User: How does this starting nanobody sit on its target, a coenzyme Q-binding COQ10 START domain-containing protein from Gammaproteobacteria?

Target: MKIKKEVIILEDINKVFKIINTVENYKNFVPYCNDSFITENSDGTIKGTLKFNLKGFDVTFTTNNSSKHNENINMVLSEGPFKNLEGSFDFKQIKDSTNINFTLDYSVTNPLIDTILDKSMQKIANILIEALINECKR

Starting nanobody: QVQLQESGGGLVQAGGSLRLSCAASGNTYGLFIMGWYRQAPGKEREFVAAINFEGDTAYADSVKGRFTISRDNAKNTVYLQMNSLKPEDTAVYYCASHLGRYWGQGTQVTVSS

Here is the predicted structure of the unmutated complex.
Amino acid sequence: MKIKKEVIILEDINKVFKIINTVENYKNFVPYCNDSFITENSDGTIKGTLKFNLKGFDVTFTTNNSSKHNENINMVLSEGPFKNLEGSFDFKQIKDSTNINFTLDYSVTNPLIDTILDKSMQKIANILIEALINECKR
Amino acid sequence: QVQLQESGGGLVQAGGSLRLSCAASGNTYGLFIMGWYRQAPGKEREFVAAINFEGDTAYADSVKGRFTISRDNAKNTVYLQMNSLKPEDTAVYYCASHLGRYWGQGTQVTVSS
């Protein structure tokens, strides 16, 4: 299952990339996000953790993150409720604006819940993307 | 770890009704979708119903129109209202969270003809 979003923000790529790549600040502006932080793996790579409370239910996503400055951010699930989950942000400067491509690819073992899972993930992704856009415009 | 505790199973006559409850507690990441599964003797576990945090529902075709899943967000509890029960509904019913990753111990439902 896949989510794709393309967004153009009338802001400089350095600002946009910094906001999106600073995962530990998400708790300050993402709705329902109660905690966010980064930790360093023993090999020097970075994990990002987001904790949400969605109408009384807690959800935690922990991903192994890698990035190339002003080019991309890649996230691979290390802990969470999915069989697998991979996400990416891809950035391009277009004149005075930043183009962002967000992709989220995930799977579960039960195809009968796929419809309501897709609805749930679309909602969560929209909340996150809208919050990131709004924070970039401040 | 999440803890899932089912209740409400029992013996019922065909055509009758039961209401199952599942209370969730502990480490609750992944409760944004909760569900019910069942396993009859000698059969594989099968999906029954699921509900997400927005109240969207999904049902197996075999139970549509007879079973209703619901939730109480304040209590972290999901319910399965089972109406018009049939002998083929006899099974152990499991509450599940984390997209089917964690399960309760199950509650027996027996429907006699």

Model: With each chain numbered sequentially, binder I33, F47 and F53 lie along the target's helical stretch from L112 to K123. Binder F32 and L99 reach target P81, F82 and L117, while binder L31 touches target F57 and binder E54 pairs with target K55. Every structure and binding effect here is a computed estimate, and none is measured.

User: Do E54→N, D56→Y and L99→Q together make this binder stickier?

Model: No, it is predicted to be far less sticky, with no reliable pose. The original residues supply a salt bridge to target K55 and packing on target I116, K119 and the P81 patch. No single mutation can be blamed.

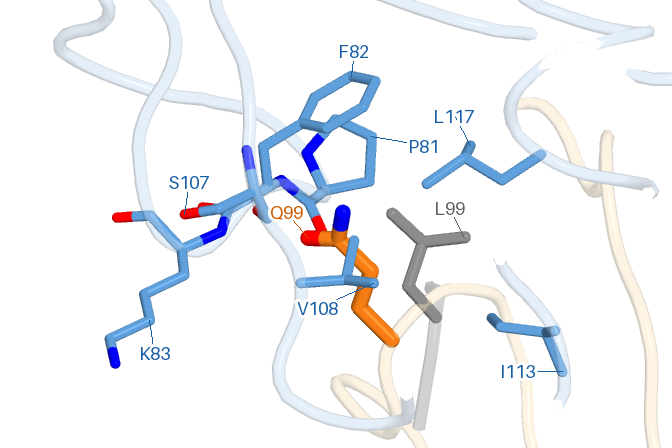
L99→Q, overlaid on the earlier pose near target P81, F82 and L117, with the old side chain gray, the new orange and the target blue. Dashes in these pictures mark polar contacts in a single prediction; only those that persist from model to model count as bonds in the text.

User: Should E54→N alone go into affinity maturation?

Model: It is optional, as predicted binding seems unaffected. The CDR2 salt bridge to target K55 becomes a hydrogen bond, with added packing on target K123, so a neutral polar group apparently suffices. The starting design remains the running best.

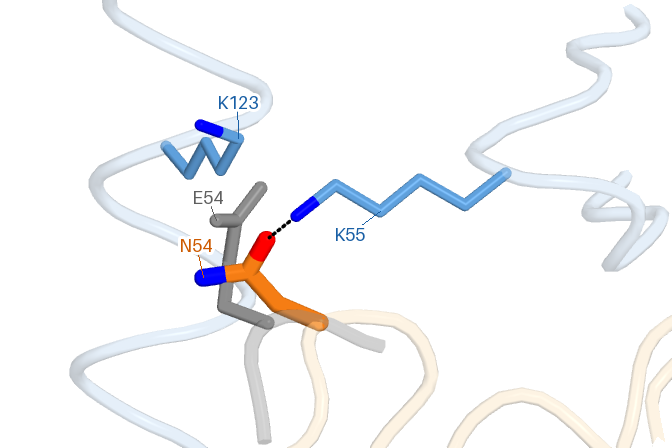
E54→N beside target K55 and K123.

User: Tighter or looser binding after Y29→L, I33→M and D56→P?

Model: Far looser, by prediction, and the variant has no dependable placement. Binder Y29 originally touches target T60 and G80, I33 touches I116 and L117, and D56 touches I116 and K119. Proline could strain CDR2, but the three effects cannot be separated.

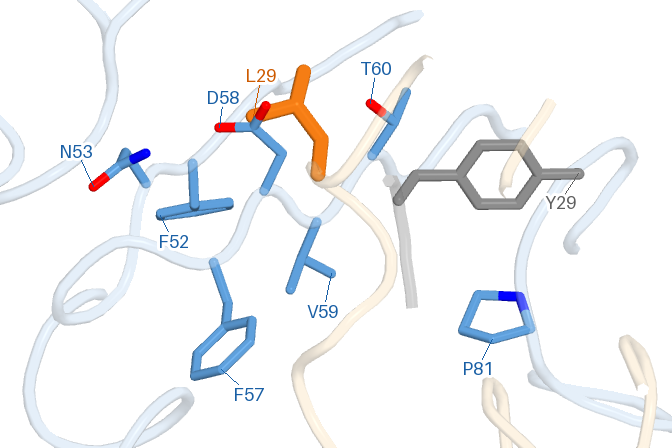
Y29→L, overlaid on the earlier pose near target F57, D58 and T60.

User: Say we engineered in I51→A. Gain, loss or no real change?

Model: A predicted loss, leaving the pose uncertain. This CDR2 isoleucine only grazes target I116, so its bulk may matter more for supporting the binder's own loop.

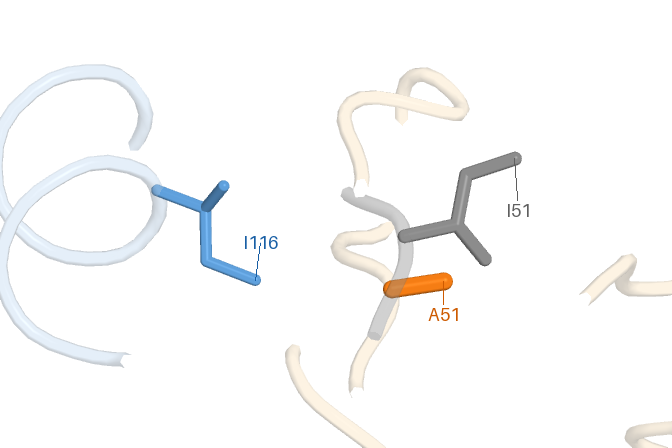
I51→A near target I116.

User: Does M34→V make it stickier?

Model: No, it is modelled as about equally sticky. Neither residue at this CDR1 position steadily touches the target. Binder F32 gains packing on target L54 and I124, while binder Y37 loses its hydrogen bond to target N110.

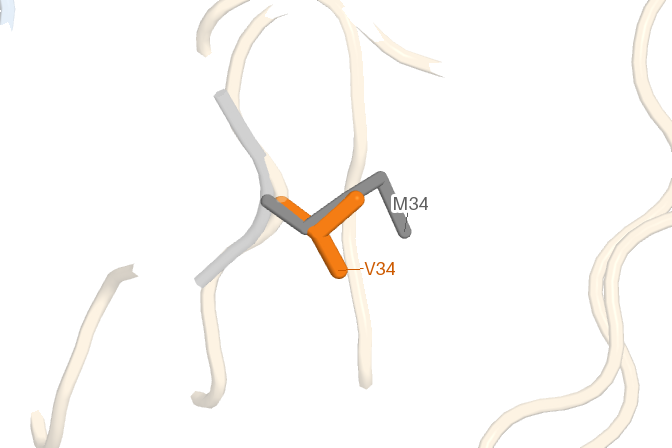
M34→V, with no target residue close enough to draw.

User: Does H98→V belong in affinity maturation?

Model: It is optional, with little change expected in binding. The CDR3 histidine brushes target P81, whereas valine packs on target I113. Lost contacts, including binder F32 with target L117, may offset that.

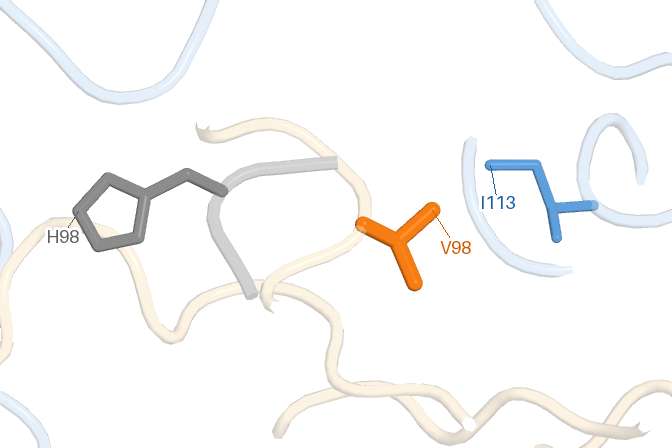
H98→V near target I113, with the old binder overlaid on the new pose.

User: Tighter or looser after I51→L?

Model: Tighter, the prediction says, and this becomes the running best. Leucine also just skims target I116, and binder N73 stops packing on target F57, so contacts do not explain the gain. Given the alanine result, a bulky hydrophobic residue may help seat CDR2.

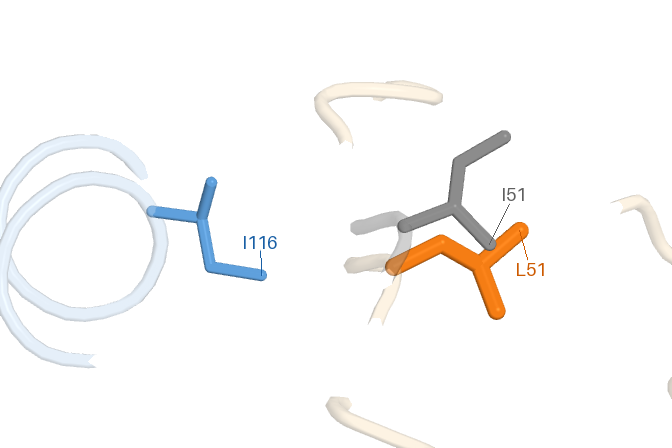
I51→L near target I116.

User: Suppose we add L99→E. Gain, loss or no real change?

Model: No real change is predicted. In CDR3, leucine packs on target F82, V108 and L117, while glutamate makes only glancing contact around V108 and I113. That hydrophobic packing seems dispensable here.

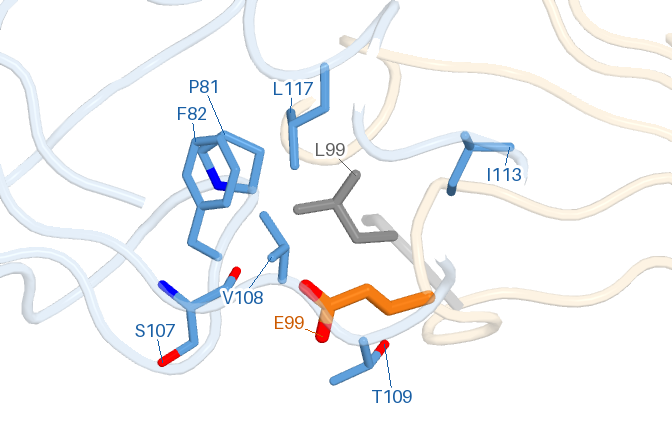
L99→E near target F82, V108, I113 and L117.

User: Is it stickier with Y29→E, F32→G and F53→W?

Model: No, it is computed to be much less sticky, without a trustworthy pose. Binder Y29 touches target T60, F32 spans V59, F82 and L117, and F53 nestles among L54, F57 and I124. Removing one ring while enlarging another may spoil the fit, though no mutation is isolated.

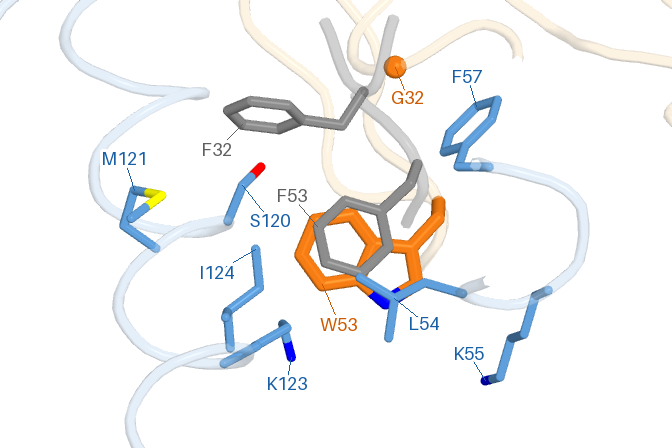
F53→W and F32→G near target L54, F57, S120 and I124.

User: Should L99→M go into the maturation round?

Model: It is optional, since modelled binding holds steady. Methionine keeps target L117 and trades F82 and V108 for P81 and I113, again suggesting a tolerant position.

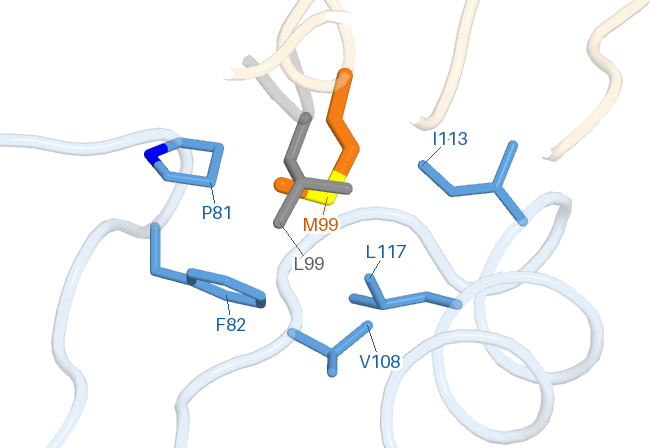
L99→M among target P81, F82, V108, I113 and L117.

User: Is binding tighter or looser with H98→D?

Model: It is predicted to be tighter, so this joins I51→L in the running best. Both residues pack on target P81. Binder M34 gains target F57 and binder L99 loses target F82, which hints at a shift in seating but gives no clear cause.

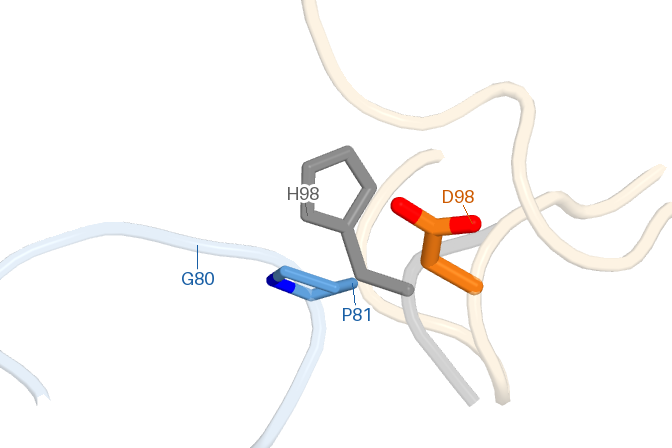
H98→D beside target G80 and P81.

User: Say we introduce T28→R. Gain or loss?

Model: Neither, by prediction. Like threonine, this CDR1 arginine hardly reaches target D58 and forms no salt bridge, although binder Y29 now packs there.

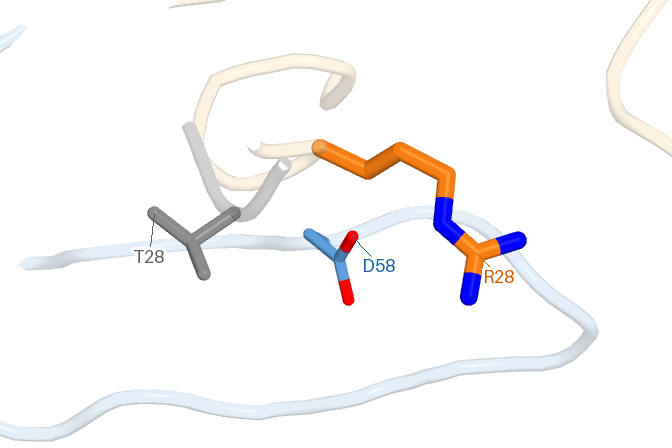
T28→R near target D58, with the old binder overlaid on the new pose.

User: Does D98→P make it stickier?

Model: No, it is expected to be about as sticky. Proline gives up the contact with target P81, so neither that contact nor aspartate's charge looks essential. D98 stays.

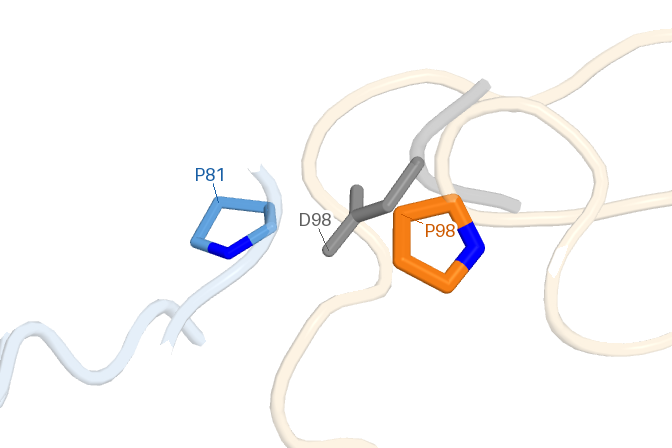
D98→P near target P81.

User: Should affinity maturation include D56→N?

Model: No, it seems to undermine predicted binding. Asparagine still packs on target I116 and K119 but loses the salt bridge that aspartate now makes with K119. The shapes are similar, so charge is the likely difference, though binder M34 also leaves target F57.

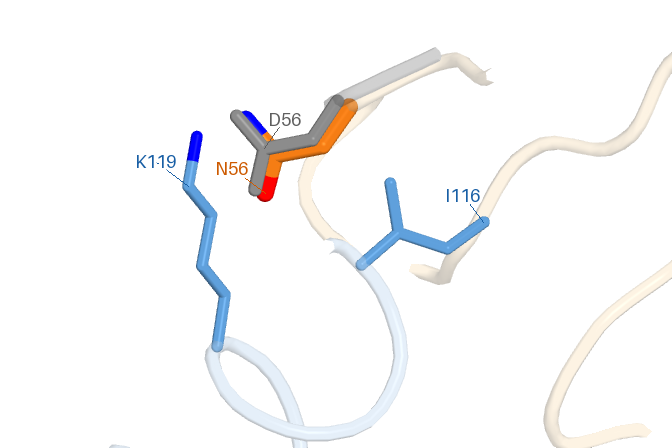
D56→N beside target I116 and K119.

User: Tighter or looser after T28→R, L31→G and F32→V?

Model: Tighter in the model, and all three enter the running best. Binder R28 now forms a salt bridge with target D58 and a hydrogen bond with target N53. Where L31 only grazed the target, G31 bonds backbone to backbone with D58, and binder Y29 does likewise with G56 and D58. Binder V32 keeps only target V59 and L117 from phenylalanine's broad footprint.

Smaller side chains may let CDR1 lie against the target strand. T28→R alone makes no real difference, so the credit stays with the combination.

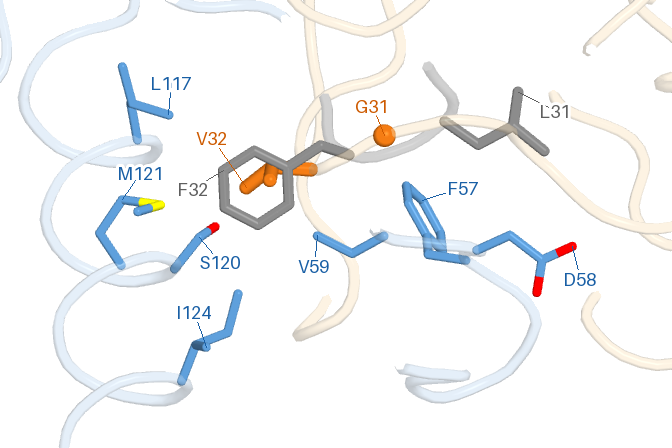
F32→V and L31→G near target F57, D58, V59 and L117.

User: If we engineered in A58→K, gain, loss or no real change?

Model: A computed loss. This CDR2 alanine packs on target I113, whereas lysine lies on L112 and I116, and binder V32 loses target L117. A long, charged side chain probably suits this hydrophobic helix face poorly.

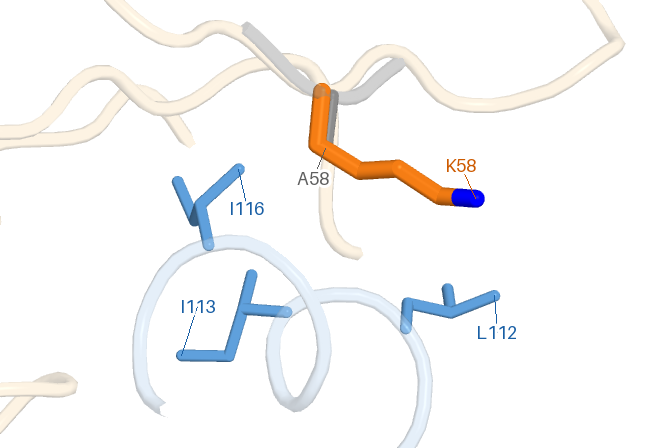
A58→K against target L112, I113 and I116.

User: Do A50→W, E54→Y and T57→M make it stickier?

Model: No, far less sticky is the prediction, with no convincing pose. Binder A50 and T57 lightly touch target I116, and E54 pairs with target K55. Added bulk may crowd CDR2, but which mutation matters is unresolved.

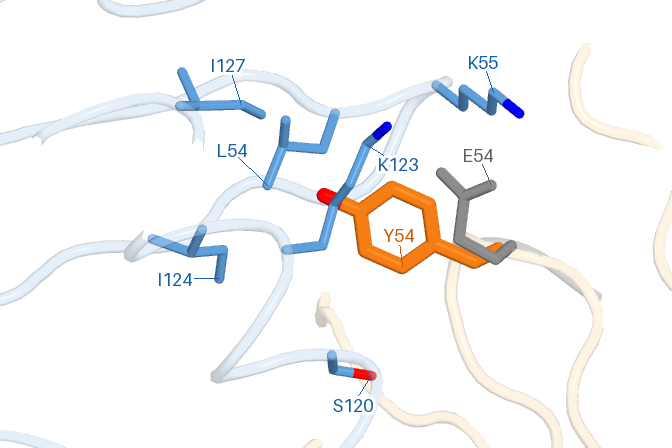
E54→Y, overlaid on the earlier pose near target K55 and K123.

User: On this running best, should M34→V go into affinity maturation?

Model: Yes, it seems to boost predicted binding, and it is kept. Both residues pack on target F57. Binder V32 trades target L117 for S120, binder L99 loses target I113, and binder D56 and A58 regain packing on target K119 and I116. The same mutation is neutral in the starting design, so its benefit may depend on the reshaped CDR1.

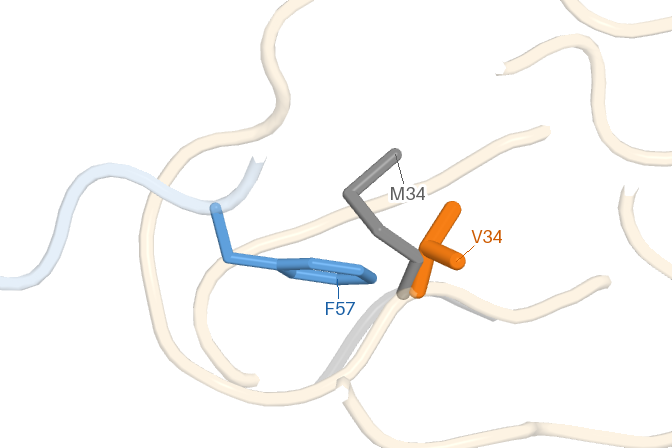
M34→V beside target F57.

User: Which design comes out best overall?

Model: The one carrying T28→R, L31→G, F32→V, M34→V, I51→L and H98→D. It has a confidently modelled interface and is predicted to bind far better than the start.

Its sequence: QVQLQESGGGLVQAGGSLRLSCAASGNRYGGVIVGWYRQAPGKEREFVAALNFEGDTAYADSVKGRFTISRDNAKNTVYLQMNSLKPEDTAVYYCASDLGRYWGQGTQVTVSS

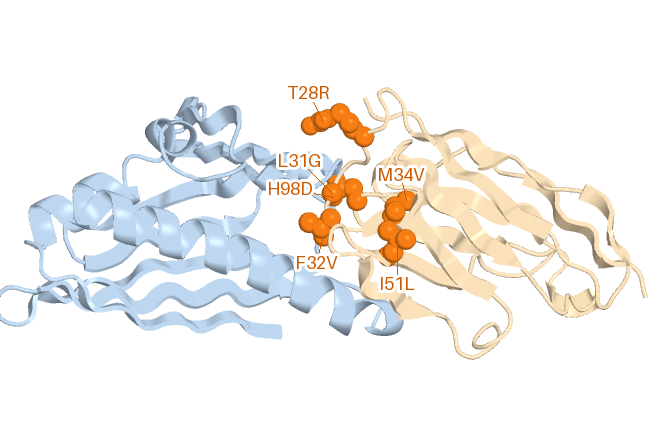
The whole final complex, with the target pale blue, the binder pale orange and the mutated side chains as orange spheres.

User: What does this target want from a binder?

Model: The predictions favor a CDR1 whose backbone pairs with target G56 and D58, with small binder residues at 31 and 32, arginine at 28 reaching D58, and valine at 34 against target F57. Binder I33, F47 and F53 provide hydrophobic cover along the target helix, while binder N52 hydrogen-bonds to target S120, though none of these is varied alone.

In the binder's CDR2, the predictions favor leucine at 51, an acid at 56 facing target K119, and a small residue at 58. Position 54 accepts glutamate or asparagine opposite target K55. In CDR3, 98 does well with aspartate or proline, and 99 is tolerant. They argue against shrinking 51 to alanine, neutralizing 56, putting lysine at 58, or adding several bulky residues to CDR2 at once.